The target is exopolyphosphatase from Gammaproteobacteria.

Target sequence: MPLNESSVAKPQEIAAIDLGSNSFHMVIARVVNGALQILGRLKQRVHLAEGLDKDNYLSEEAMERGLACLSLFAERLQGFSPDSVRIVGTHTLRLAVNSEEFLSRAKHILPYPSKLFPVRKKHA

Starting nanobody, numbered sequentially along the chain: EVKLVESGGGLVQPGGSLRLSCAASGSIIIFILLGWYRQTPGKQRDLVADILASGSTSYGDSVKGRFTISRDNTKNTVYLQMNSLKPEDTAVYYCYGFSFDGRDYWGQGTQVTVSS

Folding the sequences together gives this model.
Amino acid sequence: MPLNESSVAKPQEIAAIDLGSNSFHMVIARVVNGALQILGRLKQRVHLAEGLDKDNYLSEEAMERGLACLSLFAERLQGFSPDSVRIVGTHTLRLAVNSEEFLSRAKHILPYPSKLFPVRKKHA
Amino acid sequence: EVKLVESGGGLVQPGGSLRLSCAASGSIIIFILLGWYRQTPGKQRDLVADILASGSTSYGDSVKGRFTISRDNTKNTVYLQMNSLKPEDTAVYYCYGFSFDGRDYWGQGTQVTVSS
């Protein structure tokens, strides 16, 4: 059987991090025969949404809870290449006026690409 | 090229149930997030539900408690179980995926109509 791109597609660990409203999650997985095999999960309650004030600013205390969690995730990610980790953010970070401050601080701990998923606007 | 294909839409009476399925072609694409959005004419696409590889789920306020999203990583498929359907759930439902390669994917949409 020809091994077209097989050396590039050999199993390796990937990680996805979910910066959720209540908890941050990390999933470590690999791809086997086109299917996702979960190798491990870390979950930490952060209660990020509880840190929003009436003007949608995240408090310093909430940011510190989030950053502490990301430091624990970073310990588990030693040896991962930049292309093997993705960070996604949920509704709370979209609402937060100062979410870019949090993401900037988070990047010093987890220097990986991140994307926020707000409620979407109409596509053409 | 990866395509998302929805199925399971149709006409149903109020109070009824439907199960939507979305299958991804191309088993080499890993989706971090899979989900469903819905759209009525002249309005924006609203989040219905999404699910991450971790199994974490989110729901739009109007469907919480009535709809359940799930995914089967071995079949590269996401499902939306819709119970207690109401006329206001009438919409085109779109499957959405965000892949590990950083790209967004949309399905073509499936019509759900809730009418007596």

All structures and outcomes described here are computational predictions, not measurements.

Trial 1 makes the binder edits F98->L and F100->L. The variant is predicted to perform far worse than the starting design, which is the first baseline. The binder's F98 lies against target V88, K115 and F117, while its F100 covers target I14 and S84 to R86. The variant cannot be placed reliably, perhaps because leucines offer less surface than these CDR3 rings.

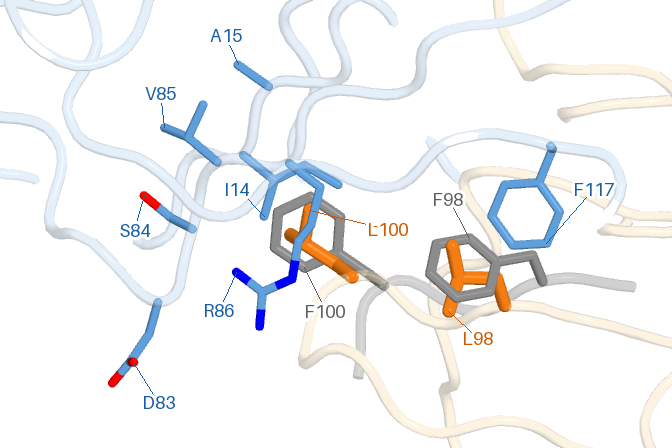
F98->L and F100->L, with old side chains in gray, new ones in orange and target residues, including I14, R86 and F117, in blue. In every panel, a dashed line is a polar contact in that particular model; the description keeps to bonds found in a majority of the models.

Trial 2 tests I32->A and S54->N. Predicted affinity worsens sharply. In the baseline, binder I32 rests on target R86 and V88, and binder S54 makes a backbone hydrogen bond to target R41. Alanine would give up much of that packing, but without a trustworthy model of the complex neither edit can be singled out.

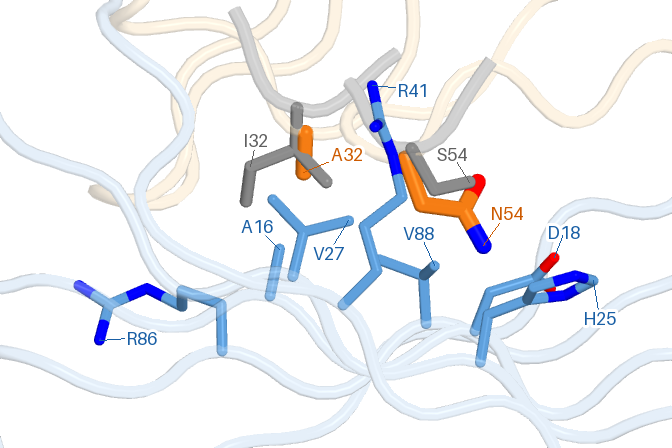
I32->A and S54->N laid onto the baseline pose, with target D18, R41, R86 and V88.

Trial 3 takes F98->L alone, and predicted binding suffers. Where the ring meets target V88, K115 and F117, leucine only grazes V88. The binder shifts, gaining contact with target A16 but losing contacts with V31, L36 and R41. Hydrophobicity alone seems insufficient at position 98, where a broad ring can span several neighbors.

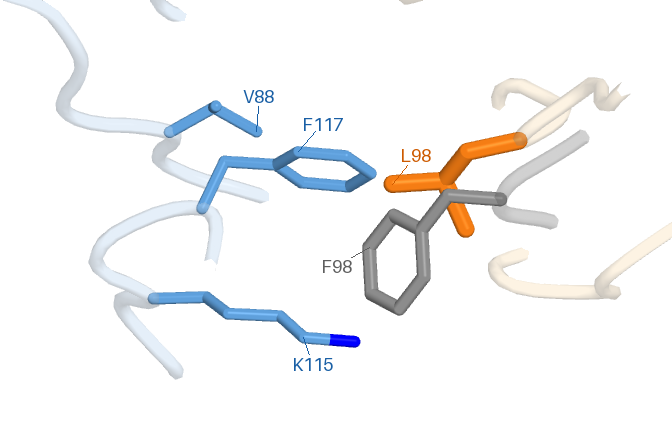
F98->L with target V88, K115 and F117.

Trial 4 pairs A53->V with F98->Y. The computed outcome is a gain, and both edits enter the baseline. Tyrosine keeps the ring's contacts with target V88, K115 and F117, while valine only brushes target A16 and L36. Binder F100 also picks up target A16. Slightly fuller hydrophobic packing may explain the gain, though the contacts do not show which edit is responsible.

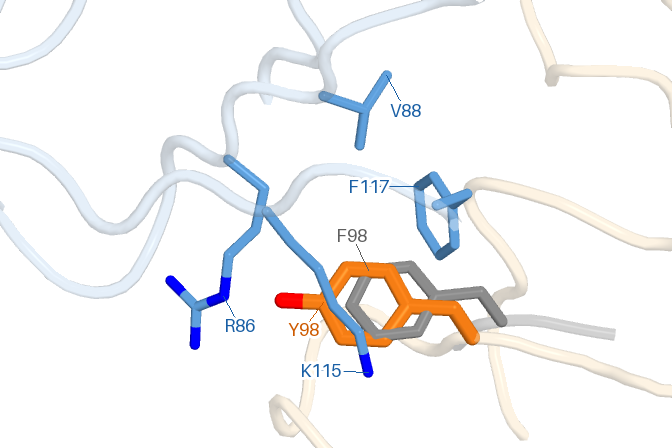
F98->Y with target R86, V88, K115 and F117.

Trial 5 combines S54->R, S56->Y and F100->W. The variant is expected to bind far less avidly than the baseline. Arginine forms a salt bridge with target D18 and tyrosine a hydrogen bond with target H91, replacing the two serines' hydrogen bonds to D18. Tryptophan keeps the backbone bond to target R86 but loses the packing against V85 and R86. The new polar contacts apparently cannot make up for what the bulkier residues disturb.

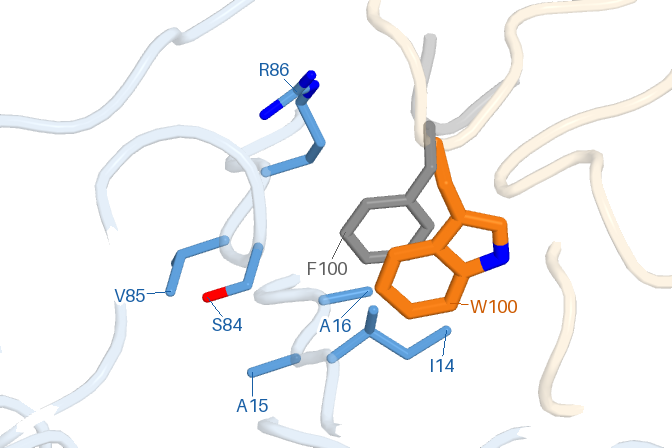
F100->W with target I14, A16, V85 and R86.

In trial 6, I30->L with D104->F greatly weakens predicted binding. In the baseline, binder I30 sits against target V31 and L36, and binder D104 forms a salt bridge with target K115. No dependable pose emerges for the variant. Phenylalanine cannot preserve the charge pair, which is a plausible cause, but the reshaped side chain at 30 may also matter.

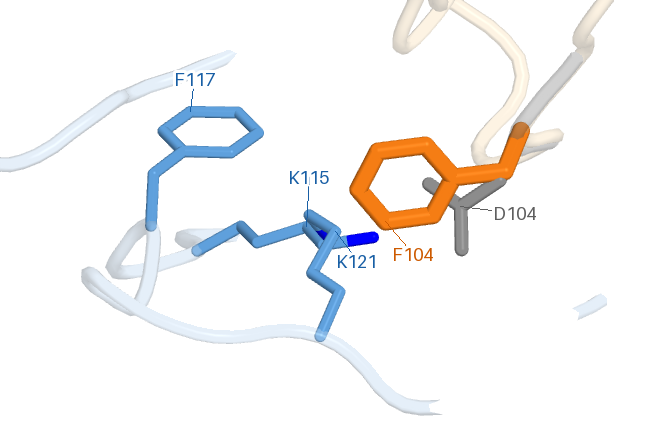
D104->F laid onto the baseline pose, with target K115, F117 and K121.

Trial 7 makes the single edit Y98->V, which is modelled to perform worse than the baseline. Tyrosine's contacts with target V88, K115 and F117 disappear, and valine finds no lasting partner. The binder moves, bringing its framework Y37 against target H123 and A124. As with leucine, a smaller aliphatic residue seems unable to replace the ring.

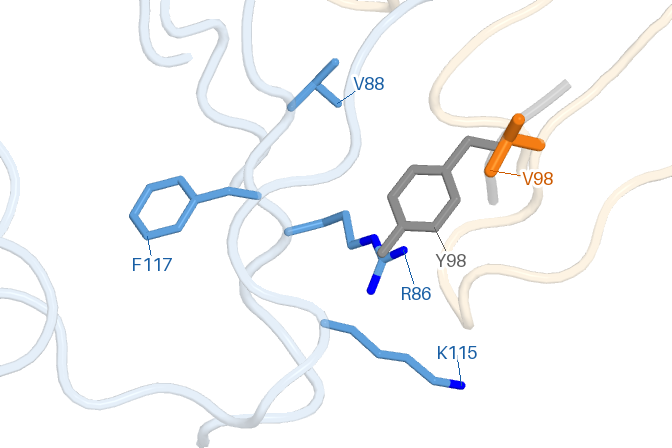
Y98->V with target R86, V88, K115 and F117.

Trial 8 introduces I29->E, V53->S and Y98->F. Computed affinity falls steeply. Binder position 29, previously without a stable contact, now puts a charge at the edge of target L36 and I38. Serine only skims target V27 and R41, and the ring at 98 keeps target K115 and F117 but loses V88. Polar groups beside a hydrophobic patch may be costly, although the three effects cannot be separated.

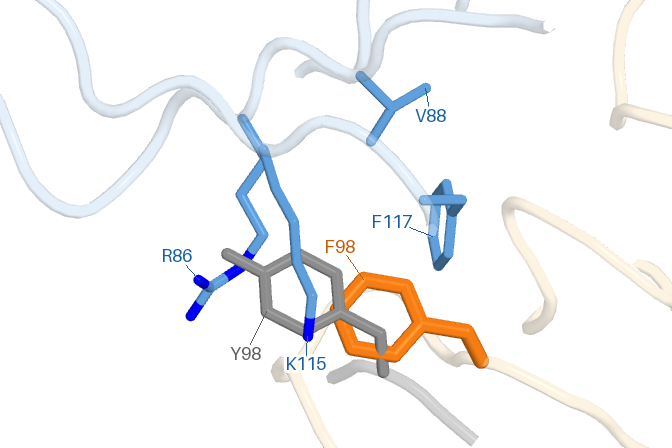
Y98->F with target R86, V88, K115 and F117.

With L52->Y and Y98->W in trial 9, predicted binding is essentially unaffected, and the baseline stands. Both larger rings keep the old partners, with tyrosine adding target T90 and tryptophan adding target R86, while binder I32 loses target V88. There appears to be room for these aromatics, but no net benefit.

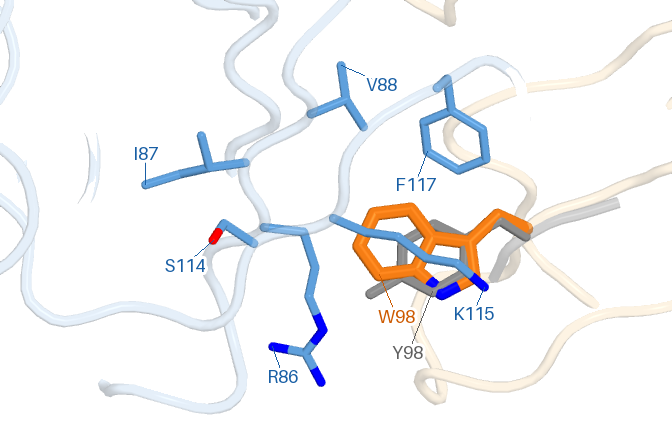
Y98->W with target R86, V88, K115 and F117.

Trial 10 brings I29->L, L52->P and V53->L. The computed outcome is a wash, so none is kept. The leucines at 29 and 53 settle against target L36 and V27 respectively, while proline retains target D18 but gives up V88. Hydrogen bonds from binder S54 to target R41 and from binder S56 to target D18 also go. Added packing may be offset by these CDR2 losses.

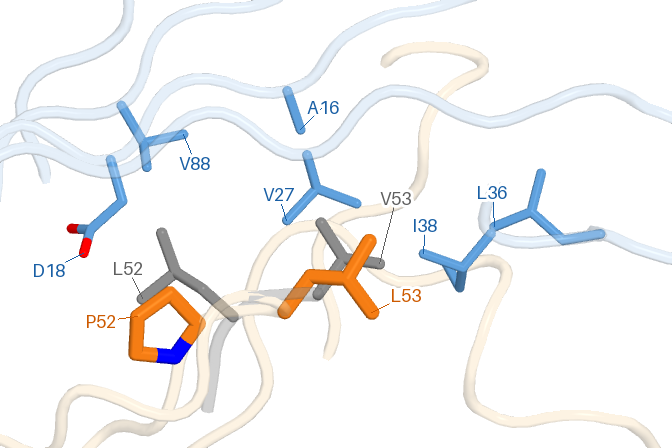
L52->P and V53->L with target D18, V27, L36 and V88.

Trial 11 pairs I30->T with D104->K. This variant is predicted to bind much less avidly than the baseline, and its placement is uncertain. Threonine offers less hydrophobic surface to target V31 and L36, and lysine puts a like charge where aspartate pairs with target K115. Either could be damaging, and as in trial 6 the two positions change together.

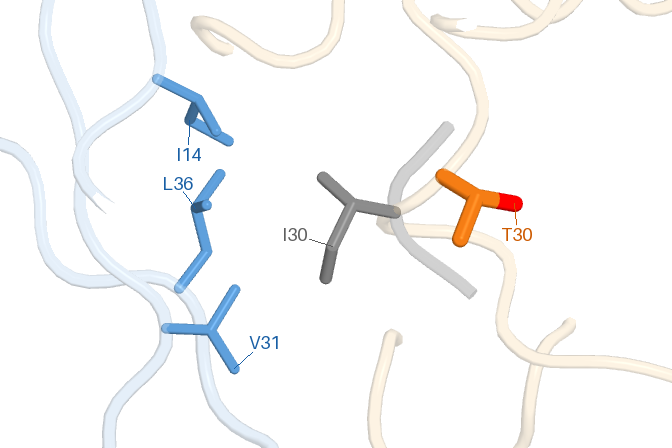
I30->T with target I14, V31 and L36.

In trial 12, L33->R, Y96->R and F100->Y together severely weaken modelled binding. Binder L33 and Y96 both lean on target F117 in the baseline, and binder F100 lies along target I14 to A16, V85 and R86. The variant has no convincing pose. Two positive charges near target F117, K115 and K121 may be unfavorable, as may a hydroxyl in the largely nonpolar site around binder position 100.

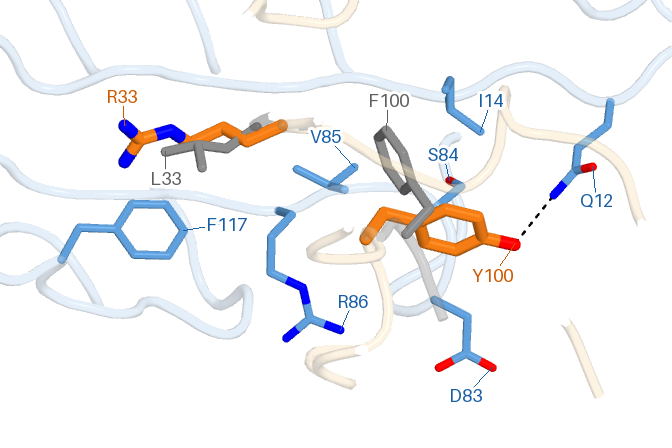
L33->R and F100->Y with target I14, V85, R86 and F117.

Trial 13 combines V53->L, S58->N and G102->Q. The variant is predicted to outperform the baseline and replaces it. Leucine turns valine's glancing contacts into packing against target V27 and L36. Glutamine lies against target R86 and P113, where glycine hardly reaches R86, and asparagine makes faint new contact with target T90 and H91. Longer side chains at 53 and 102 plausibly fill unused space, outweighing some packing lost by binder Y98 and F100, but no edit is isolated.

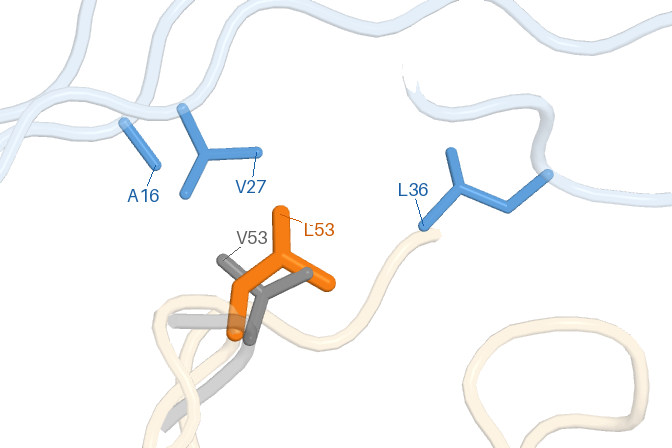
V53->L with target A16, V27 and L36.

Trial 14 applies N58->S, Y98->F and Q102->G. Predicted affinity worsens. Glycine gives up the packing against target R86 and P113, and serine loses the faint contacts with target T90 and H91. Phenylalanine still meets target K115 and F117, while binder L53 loses target L36. Keeping L53 is therefore not enough, and at least one of the replaced residues appears to contribute.

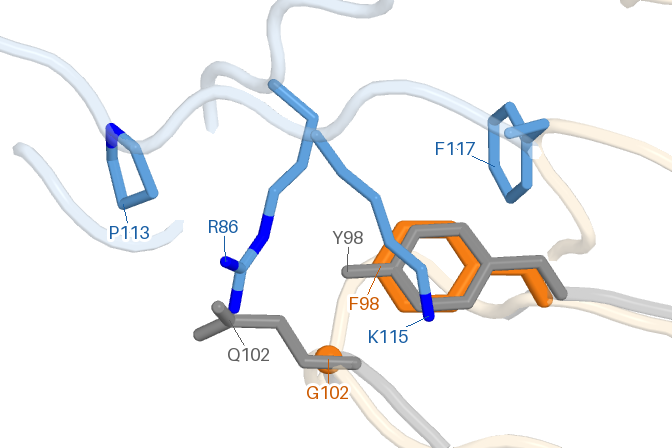
Y98->F and Q102->G with target R86, P113, K115 and F117.

With L53->D and Y98->F in trial 15, computed binding suffers badly, and no reliable complex is found. Phenylalanine at 98 supports a defined pose in several other variants, so aspartate is the likelier cause. It would set a charge against target V27 and L36, which suit leucine but offer nothing to compensate a carboxylate for shedding water.

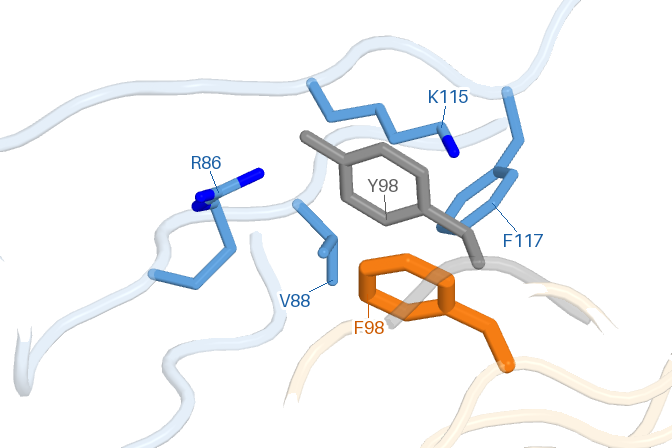
Y98->F with target R86, V88, K115 and F117.

Trial 16 makes L53->S, S54->P and Y98->K. The predicted outcome is a large loss. The pose is unresolved, so any explanation rests on the baseline contacts. Serine would give up packing against target V27 and L36, proline lacks a donor for the hydrogen bond to target D18, and lysine replaces the ring beside target K115 with a like charge.

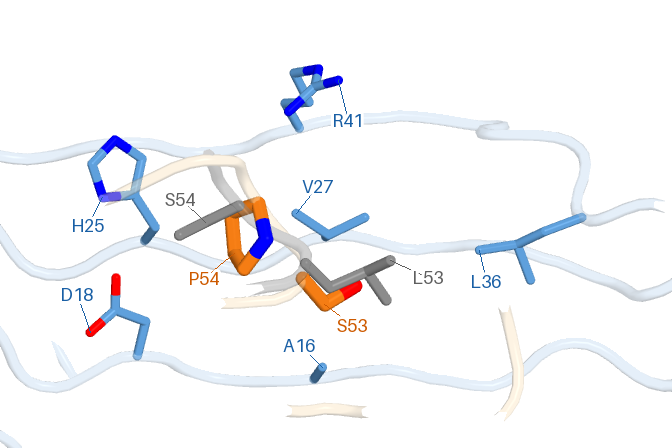
L53->S and S54->P laid onto the baseline pose, with target D18, H25, V27 and L36.

Trial 17 tests L52->Y and S54->F. The variant is expected to bind far less tightly than the baseline. Tyrosine keeps leucine's partners and adds a hydrogen bond to the backbone of target G89. Phenylalanine meets target H25 and V27 but loses serine's bonds to D18 and R41, and binder I30 comes away from target I14, V31 and L36. Since Y52 is tolerated in trial 9, bulk at binder position 54 is the stronger suspect.

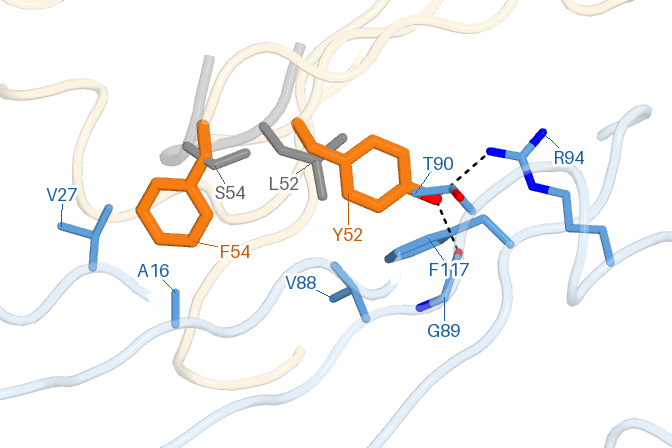
L52->Y and S54->F with target V27, V88, G89 and T90.

In trial 18, L52->M leaves predicted binding about unchanged and is not kept. Methionine holds target D18 and V88 but not T90, and binder S56 loses its hydrogen bond to target D18. Together with trials 9 and 10, this suggests that position 52 accepts varied side chains.

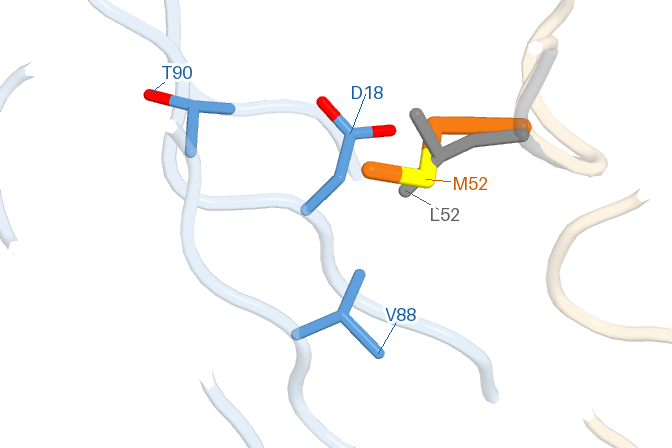
L52->M with target D18, V88 and T90.

Trial 19 makes Y96->V, which is computed to perform better than the baseline and is kept. Tyrosine contacts target F117 and K121 and hydrogen-bonds to the latter, whereas valine has no persistent target contact. The binder's framework contacts change, however: Y37 and R45 release target K121, Y37 and L47 settle against target P118, and Y37 bonds to the backbone of target V119. The benefit seems indirect, with the smaller residue letting this target loop fit more closely against the framework.

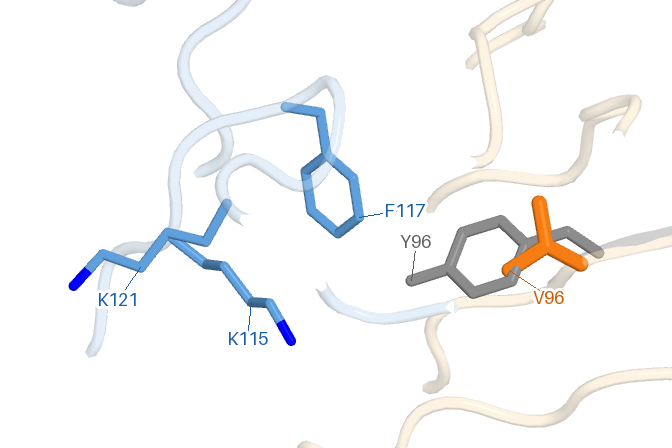
Y96->V with target K115, F117 and K121.

The best design is the trial 19 variant, which is predicted to bind far better than the start and has a confidently modelled interface. Its net edits are A53->L, S58->N, Y96->V, F98->Y and G102->Q.

Final sequence: EVKLVESGGGLVQPGGSLRLSCAASGSIIIFILLGWYRQTPGKQRDLVADILLSGSTNYGDSVKGRFTISRDNTKNTVYLQMNSLKPEDTAVYYCVGYSFDQRDYWGQGTQVTVSS

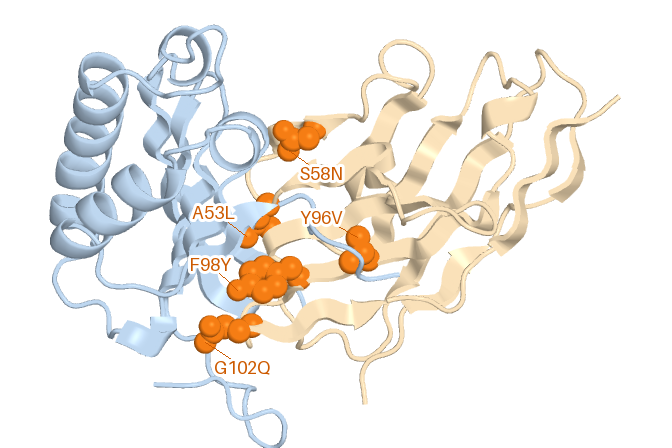
The final complex, with the target in pale blue, the binder in pale orange and side chains that differ from the start as orange spheres.

The predictions favor a binder that covers the target's strands with aromatic and aliphatic side chains. Binder position 98 does best with a ring against target V88, K115 and F117: tyrosine in the best design, with tryptophan apparently tolerated. Binder F100 covers target I14 and S84 to R86 and makes a backbone hydrogen bond to R86. Binder I30, I32 and L33 extend the hydrophobic surface, and binder D104 pairs with target K115. These five residues are worth keeping, though they are only ever changed alongside other edits.

Around that core, the predictions favor leucine at 53 against target V27 and L36, and small hydrogen-bonding residues at 54 and 56 beside target D18 and H25. Glutamine at 102 reaches target R86 and P113, though its benefit is not separated from that of its companion edits. Valine is preferred to tyrosine at 96, and position 52 is permissive. The changes to avoid are losing the ring at 98 and, on the evidence of combined edits, polarity at 53, bulk at 54, positive charge near target K115 and F117, and loss of the acid at 104.